User: My target is a fungal peptidylprolyl isomerase: MRFTSLLCGVIGATVVFAKLNPEDLLDVGEVGIEITKQIPIDECKIKASNGDTVVVHYTGKLEESDEVFDSSYEREKPLTFQLGVGQVIRGWDLGLLGMCVGEERTLTIPSGYGYGTRGIPGLIPGDATLVFDVKLINAVNKN
My starting nanobody is: EVQLVESGGGLVQAGGSLRLSCVASGINSDDSPYAWYRQPPGNERDWVATILLFRDIMADSVKGRFTVSRDNAKNTLYLQMNSLEPEDTATYYCWDYYREIWGQGTLVTVSS

A model of the two together, with the target as the first chain:
């Protein structure tokens, strides 16, 4: 990376720094997104948008222990849901936006964008950071 | 104005059944994971069940006797309690994960 970091420049929106409150920064910008399989722009026919019905395969694990807590592959059935409406954790509603069909991402989701301090007893401990590998199988745009 | 209101509690004899409801009001099109908790007299609030999009998770102490369900058209969650035991006596609460709010609770008393 050259100089500056575009970080400084791009985050010039951050210069506006409506996010001087650290808690706001954690709430808005802490979902880590890594594209692990990119779809070429000329092959990206459908991108996931808010309101879409999406179909995904995924594997979810606890960051700290690397323990897998759920996988649609183990059930041999992808998960279908409406994006952007709270049917899934906030980290998914944010982290899946703009995925091309066929794209794969790894999402690193702090607990505030996941299941919070309570977690899901028996499955996910409180304050857990979650790591999901997600593949977008299909999307049906609502608009 | 968003709130959870539990209902359906009451006095029931051991071996009986009750169905609790949790109505989420002030919510238009949002969904959330929900949980049921219970607080026995003089004790801390214990987890009973969680309702997720992809499955329901039950505490070991109620597995096989209690089930959960959601009716999204009515913004209502249910806890079906069968084969009730005196140890199930508690105030039952629902919990909205995204909004981090509790309901007011509904009392279940199981007599022998």
């Amino acid at each position: 990376m050259r100089f500056t970091s575009l970080l400084c420049g791009v985050i010039g929106a951050t210069v506006v720094f409506a996010k001087l409150n650290p808690e706001d920064l954690l709430d808005v910008g802490e979902v880590g997104i890594e594209i692990t399989k990119q779809i070429p722009i000329d092959e990206c026919k459908i991108k996931a948008s808010n309101g879409d019905t999406v179909v995904v395969h995924y594997t979810g694990k606890l960051e700290e222990s690397d323990e897998v807590f759920d996988s649609s592959y183990e059930r041999e059935k992808p998960l279908t849901f409406q994006l952007g409406v709270g049917q899934v954790i906030r980290g998914w509603d944010l982290g899946l936006l703009g995925m091309c069909v066929g794209e794969e991402r790894t999402l690193t989701i702090p607990s505030g964008y996941g299941y919070g301090t309570r977690g899901i007893p028996g499955l996910i401990p409180g304050d857990a950071t979650l790591v999901f590998d997600v593949k977008l199988i299909n999307a049906v745009n609502k608009n | 104005e968003v709130q959870l209101v539990e209902s359906g509690g009451g006095l029931v004899q051991a071996g009986g059944s009750l169905r609790l409801s949790c109505v989420a009001s002030g919510i238009n099109s949002d969904d959330s994971p929900y949980a049921w908790y219970r607080q026995p007299p003089g004790n801390e609030r214990d987890w009973v069940a969680t309702i997720l999009l992809f499955r329901d998770i039950m505490a070991d102490s109620v597995k096989g006797r209690f089930t959960v369900s959601r009716d999204n058209a009515k913004n209502t969650l249910y806890l079906q309690m069968n084969s009730l035991e005196p140890e199930d006596t508690a105030t039952y609460y629902c919990w909205d994960y995204y909004r981090e709010i509790w309901g007011q609770g509904t009392l279940v008393t199981v007599s022998s």
How does it sit, numbering each chain sequentially?

Reply: Every structure and binding outcome here is a computational prediction, not a measurement. CDR1 meets target Q87, while CDR2 lies against target D70, L79, I120 and L123. CDR3 reaches target G86, V88, I89 and Y115, and framework W47 and W102 touch target P121 and R118.

User: Binder D31 hydrogen-bonds to target Q87, and F54 rests against target D70. Suppose D31Y and F54E are present. Is the binder poorer?

Reply: No, it is predicted to be far better. The pose shifts: Y31 lies against target L79, F81 and V88 and hydrogen-bonds to the T80 and Q87 backbone, while E54 forms a salt bridge with target R75. Added hydrophobic contact and charge pairing could both contribute. This becomes the parent sequence.

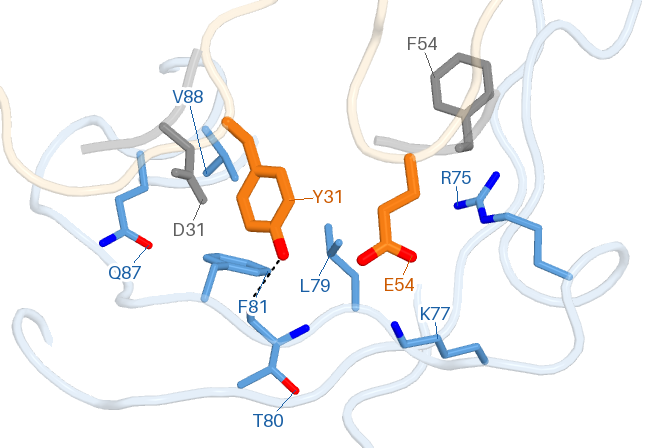
D31Y and F54E near target R75, L79, F81 and Q87, with the old binder overlaid on the new pose, old side chains gray, new ones orange and target residues blue. In every panel, a dashed line is a polar contact in that particular model; the description keeps to bonds found in a majority of the models.

User: Binder L52 touches target F69, Y115 and L123; R55 touches target D70 and L123 and bonds to the F69 backbone. Do L52F and R55K help or hurt?

Reply: They hurt predicted binding. F52 meets target D70, I120 and L123, and K55 pairs with D70, but CDR1 loses contacts with target Q87. Either change could be responsible.

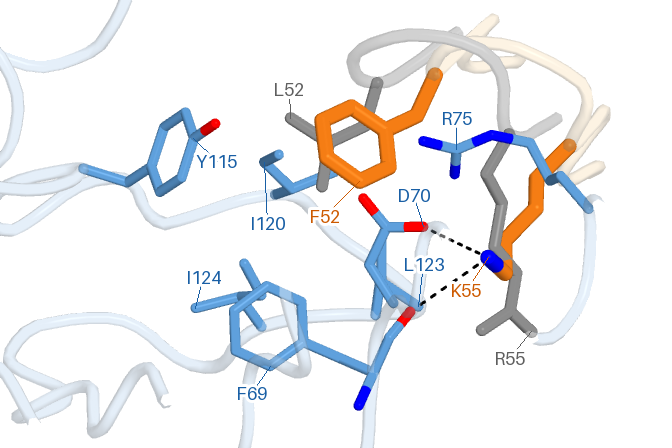
L52F and R55K beside target F69, D70, I120 and L123.

User: My colleague thinks I27N with R55K binds more poorly than the parent sequence. Binder I27 has no steady target contact. Is that opinion borne out?

Reply: Yes, the modelled binding is weaker. N27 stays uninvolved, and K55 lacks arginine's bond to the target F69 backbone. With lysine in both weaker variants, arginine may suit this spot better.

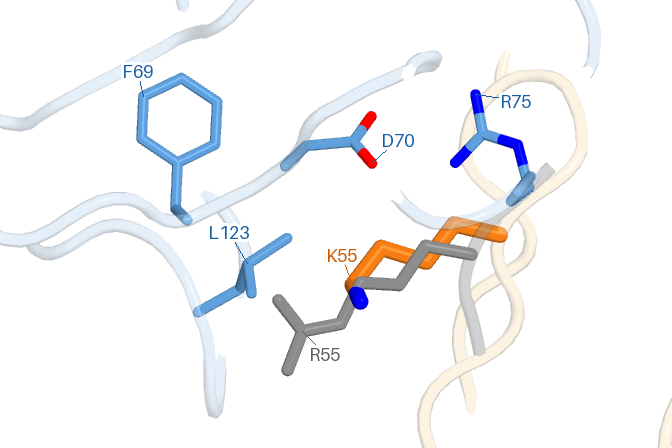
R55K beside target F69, D70 and L123.

User: Binder E54 pairs with target R75, and I57 touches target G122 and L123. Would E54Q with I57L weaken binding?

Reply: Yes, it is predicted to. The pose shifts, Q54 keeps only target L79, and L57 only L123. Neutral glutamine cannot form the salt bridge, a plausible but unisolated cause.

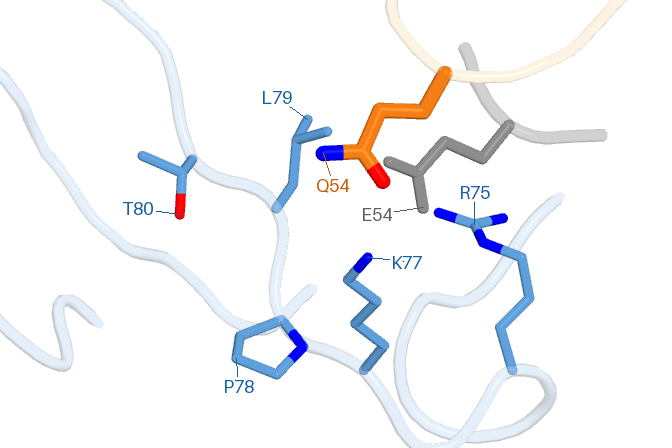
E54Q near target R75 and L79.

User: Binder Y98 touches target Q87 and V88 and bonds to the I89 backbone; E100 makes no steady contact. Is Y98I with E100R better or worse?

Reply: Better, by prediction. In a shifted pose, I98 nestles against target G86, V88 and I89, and R100 hydrogen-bonds to the backbone of target S111, G112 and G114. Isoleucine probably suits the nonpolar patch, while arginine can donate bonds to carbonyl oxygens. Both enter the parent sequence.

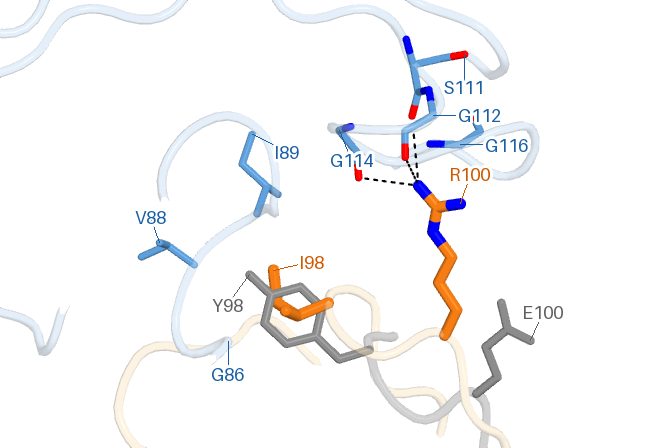
Y98I and E100R near target V88, I89, S111, G112 and G114.

User: Binder L52 now only grazes target I120 and L123, and I98 covers that nonpolar patch. Is my colleague right that L52N with I98D binds more poorly?

Reply: Yes, far more poorly in the prediction. N52 just brushes target L123. D98 bonds to target Y115 but loses G86 and V88, and binder E54 comes close to the like-charged target D70. Placing a charge on a nonpolar surface is probably costly.

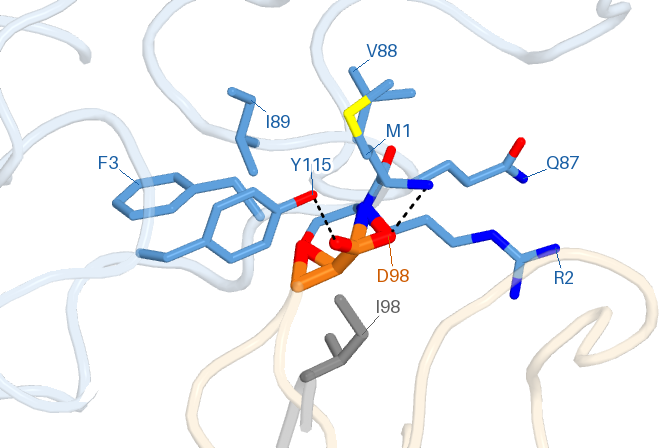
I98D near target V88, I89 and Y115.

User: Binder P33 lightly touches target Y115. Suppose it becomes P33S. Does binding suffer?

Reply: Yes, it is expected to weaken. S33 has no steady contact, and binder S32 and R99 lose their bonds to the target Q87 and G86 backbone. Proline's rigidity may hold CDR1 in shape.

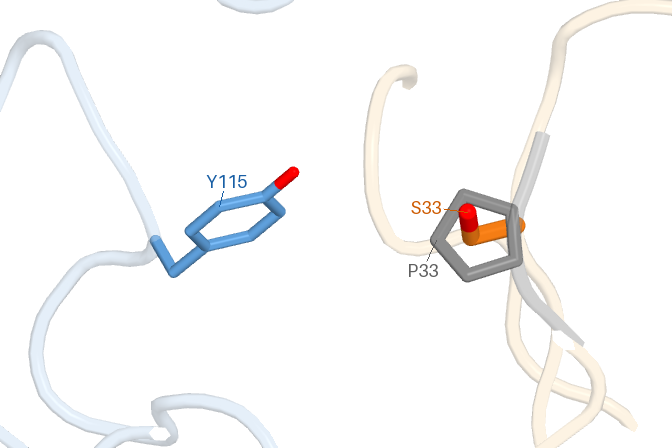
P33S near target Y115.

User: Binder Y97 lies against target Y115, I120 and P121. How do you assess Y97D?

Reply: As a worse binder, computationally. D97 retains only target Y115. A short, charged side chain presumably cannot replace the ring's cover of I120 and P121.

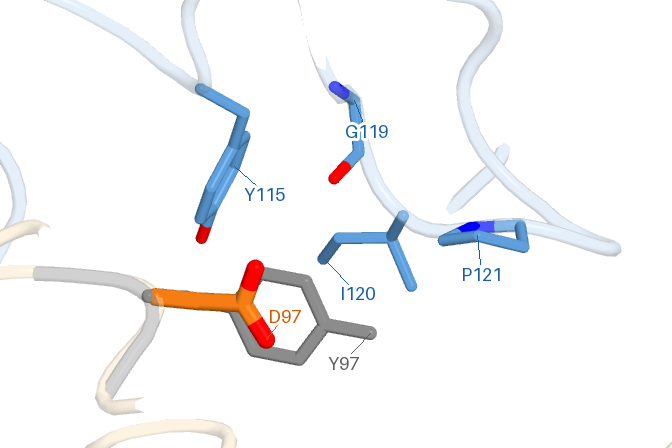
Y97D beside target Y115, I120 and P121.

User: At that same site, my colleague expects Y97W to bind more poorly than the parent sequence. Does it?

Reply: Yes, the predicted loss is large. W97 keeps tyrosine's partners and adds target R118 and G119, yet binder S32, Y37 and R100 lose contacts with target Q87, R118 and G114. The bulkier ring may displace its neighbours.

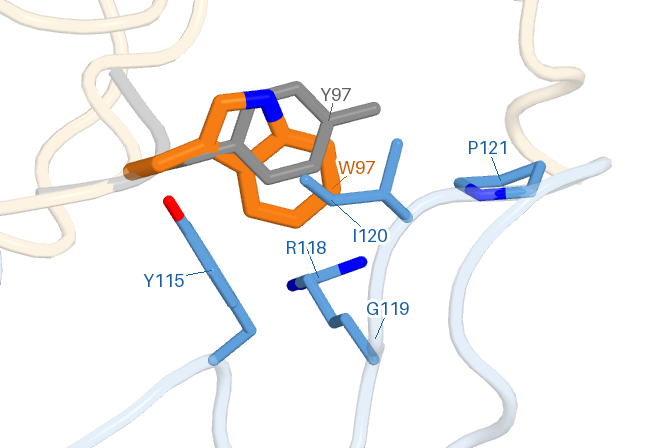
Y97W among target Y115, R118, G119, I120 and P121.

User: Binder R55 now skims target F69 and L123, and W95 rests on target R118. Would R55W with W95Q make a poorer binder?

Reply: Yes, a far poorer one by prediction, with no reliable placement on the target. Bulk at 55 or losing the ring against R118 might matter, but there are no dependable contacts to judge from.

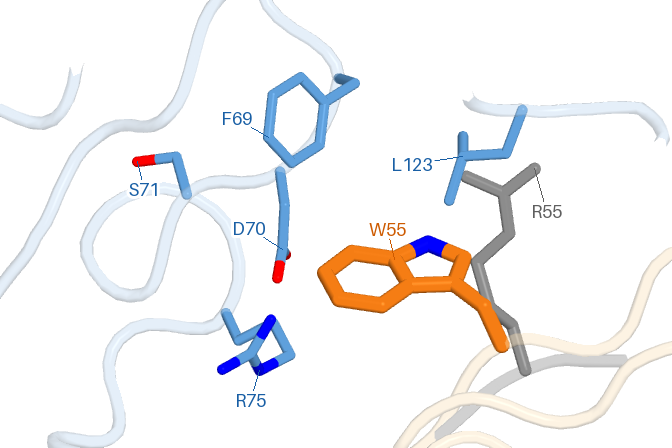
R55W near target F69, D70 and L123.

User: Binder T50 touches target I120, and R55 still skims target F69 and L123. Is T50Y with R55Y better or worse?

Reply: Far worse, as modelled. The binding orientation is again uncertain, so crowding by the rings is only a guess.

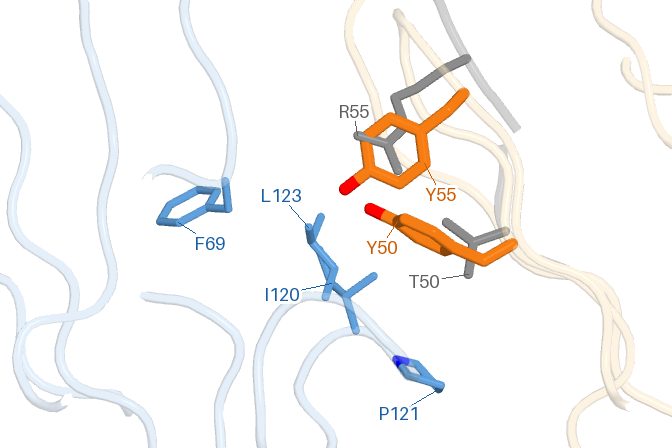
T50Y and R55Y near target F69, I120 and L123.

User: Binder I98 contacts target G86, V88 and I89, and R99 bonds to the G86 backbone. Does I98E with R99K bind more poorly, as my colleague suspects?

Reply: Yes, predicted binding falls steeply. E98 makes only glancing contact with target G86 and R90, and K99 loses the bond. As with aspartate, an acid seems ill-suited to position 98, though neither is tested alone.

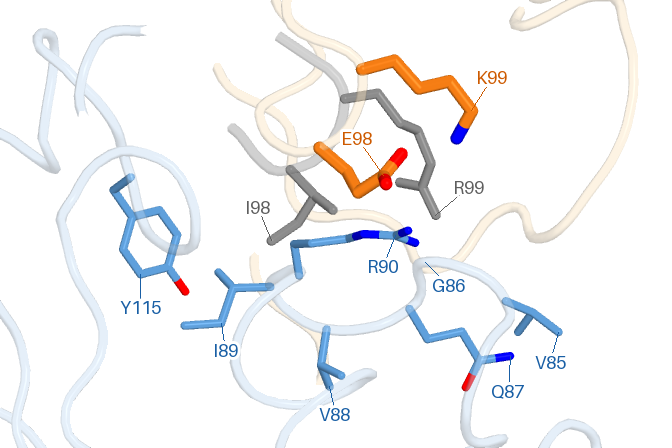
I98E and R99K near target G86, V88, I89 and R90.

User: Binder Y97 covers target Y115, I120 and P121, and R100 bonds to the target S111, G112 and G114 backbone. Suppose Y97W and R100L come together. Is binding poorer?

Reply: Yes, it is computed to be far poorer. The pose shifts, bringing W97 to target F69 and D70 and L100 to target Q87 and V88. Leucine cannot make arginine's bonds, but Y97W alone already does badly, so leucine's share is unclear.

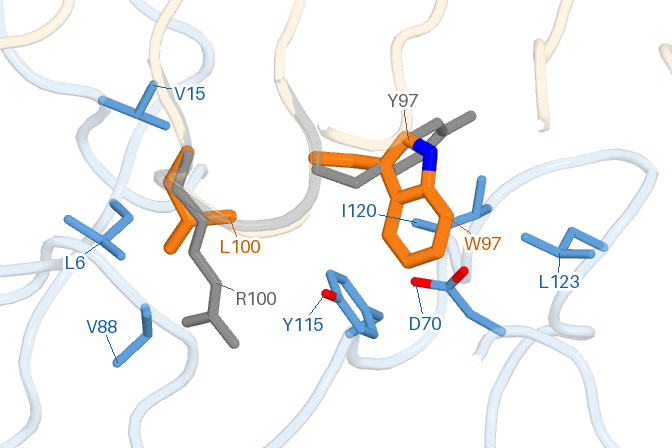
Y97W and R100L near target D70, V88, Y115 and I120, with the old binder overlaid on the new pose.

User: Binder T50 touches target I120, and I57 touches target L123. Do T50Y and I57R improve or worsen things?

Reply: They greatly worsen predicted binding, leaving no trustworthy pose. Both variants containing T50Y behave this way, hinting at little room there, although each carries another change.

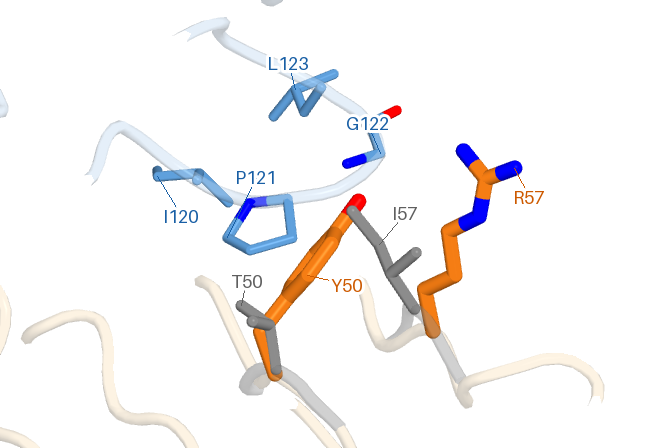
T50Y and I57R near target I120, P121 and L123, with the variant overlaid on the earlier pose.

User: Binder L52 grazes target I120 and L123. My colleague thinks L52F alone binds more poorly. Is that so?

Reply: No, it is predicted to bind more strongly, and becomes the parent sequence. F52 settles against target D70, I120 and L123, and binder R55 regains its bond to the target F69 backbone. The ring likely fills space that leucine leaves open. Its earlier poor showing may reflect R55K or the different parent sequence.

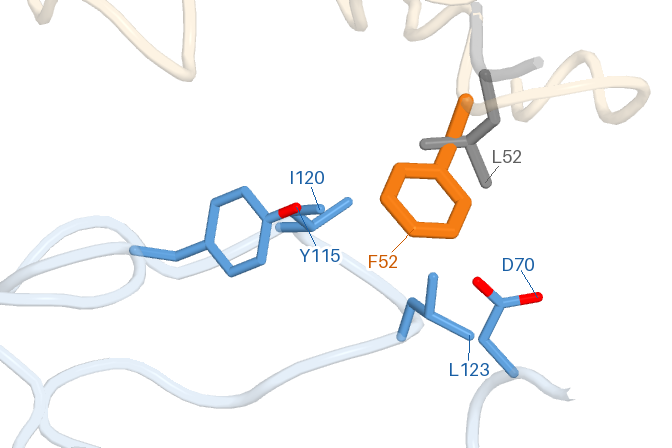
L52F beside target D70, I120 and L123.

User: Which design is best overall?

Reply: The one carrying D31Y, L52F, F54E, Y98I and E100R, predicted to bind far better than the start, with a confidently modelled interface: EVQLVESGGGLVQAGGSLRLSCVASGINSDYSPYAWYRQPPGNERDWVATIFLERDIMADSVKGRFTVSRDNAKNTLYLQMNSLEPEDTATYYCWDYIRRIWGQGTLVTVSS

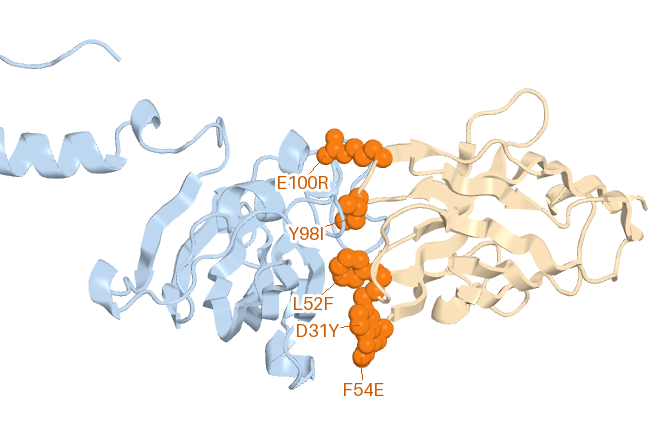
The final complex, with the target pale blue, the binder pale orange and side chains that differ from the start as orange spheres.

User: What does this target want from a binder?

Reply: The predictions favor nonpolar cover of two target patches. Around I120, P121 and L123, that means binder W47, F52, I57 and Y97; around G86, V88 and I89, it means I98. Binder Y31 covers target L79, and W95 and W102 flank target R118. Binder arginines at 55, 99 and 100 bond to the target backbone, and P33 seems to support CDR1. E54 comes from an improving pair, but its salt bridge is not evident in the final interface.

The predictions disfavor aspartate or tryptophan at binder position 97 and serine at 33. From paired changes only, they also argue against acids at 98, tyrosine at 50, and lysine or aromatic rings at 55.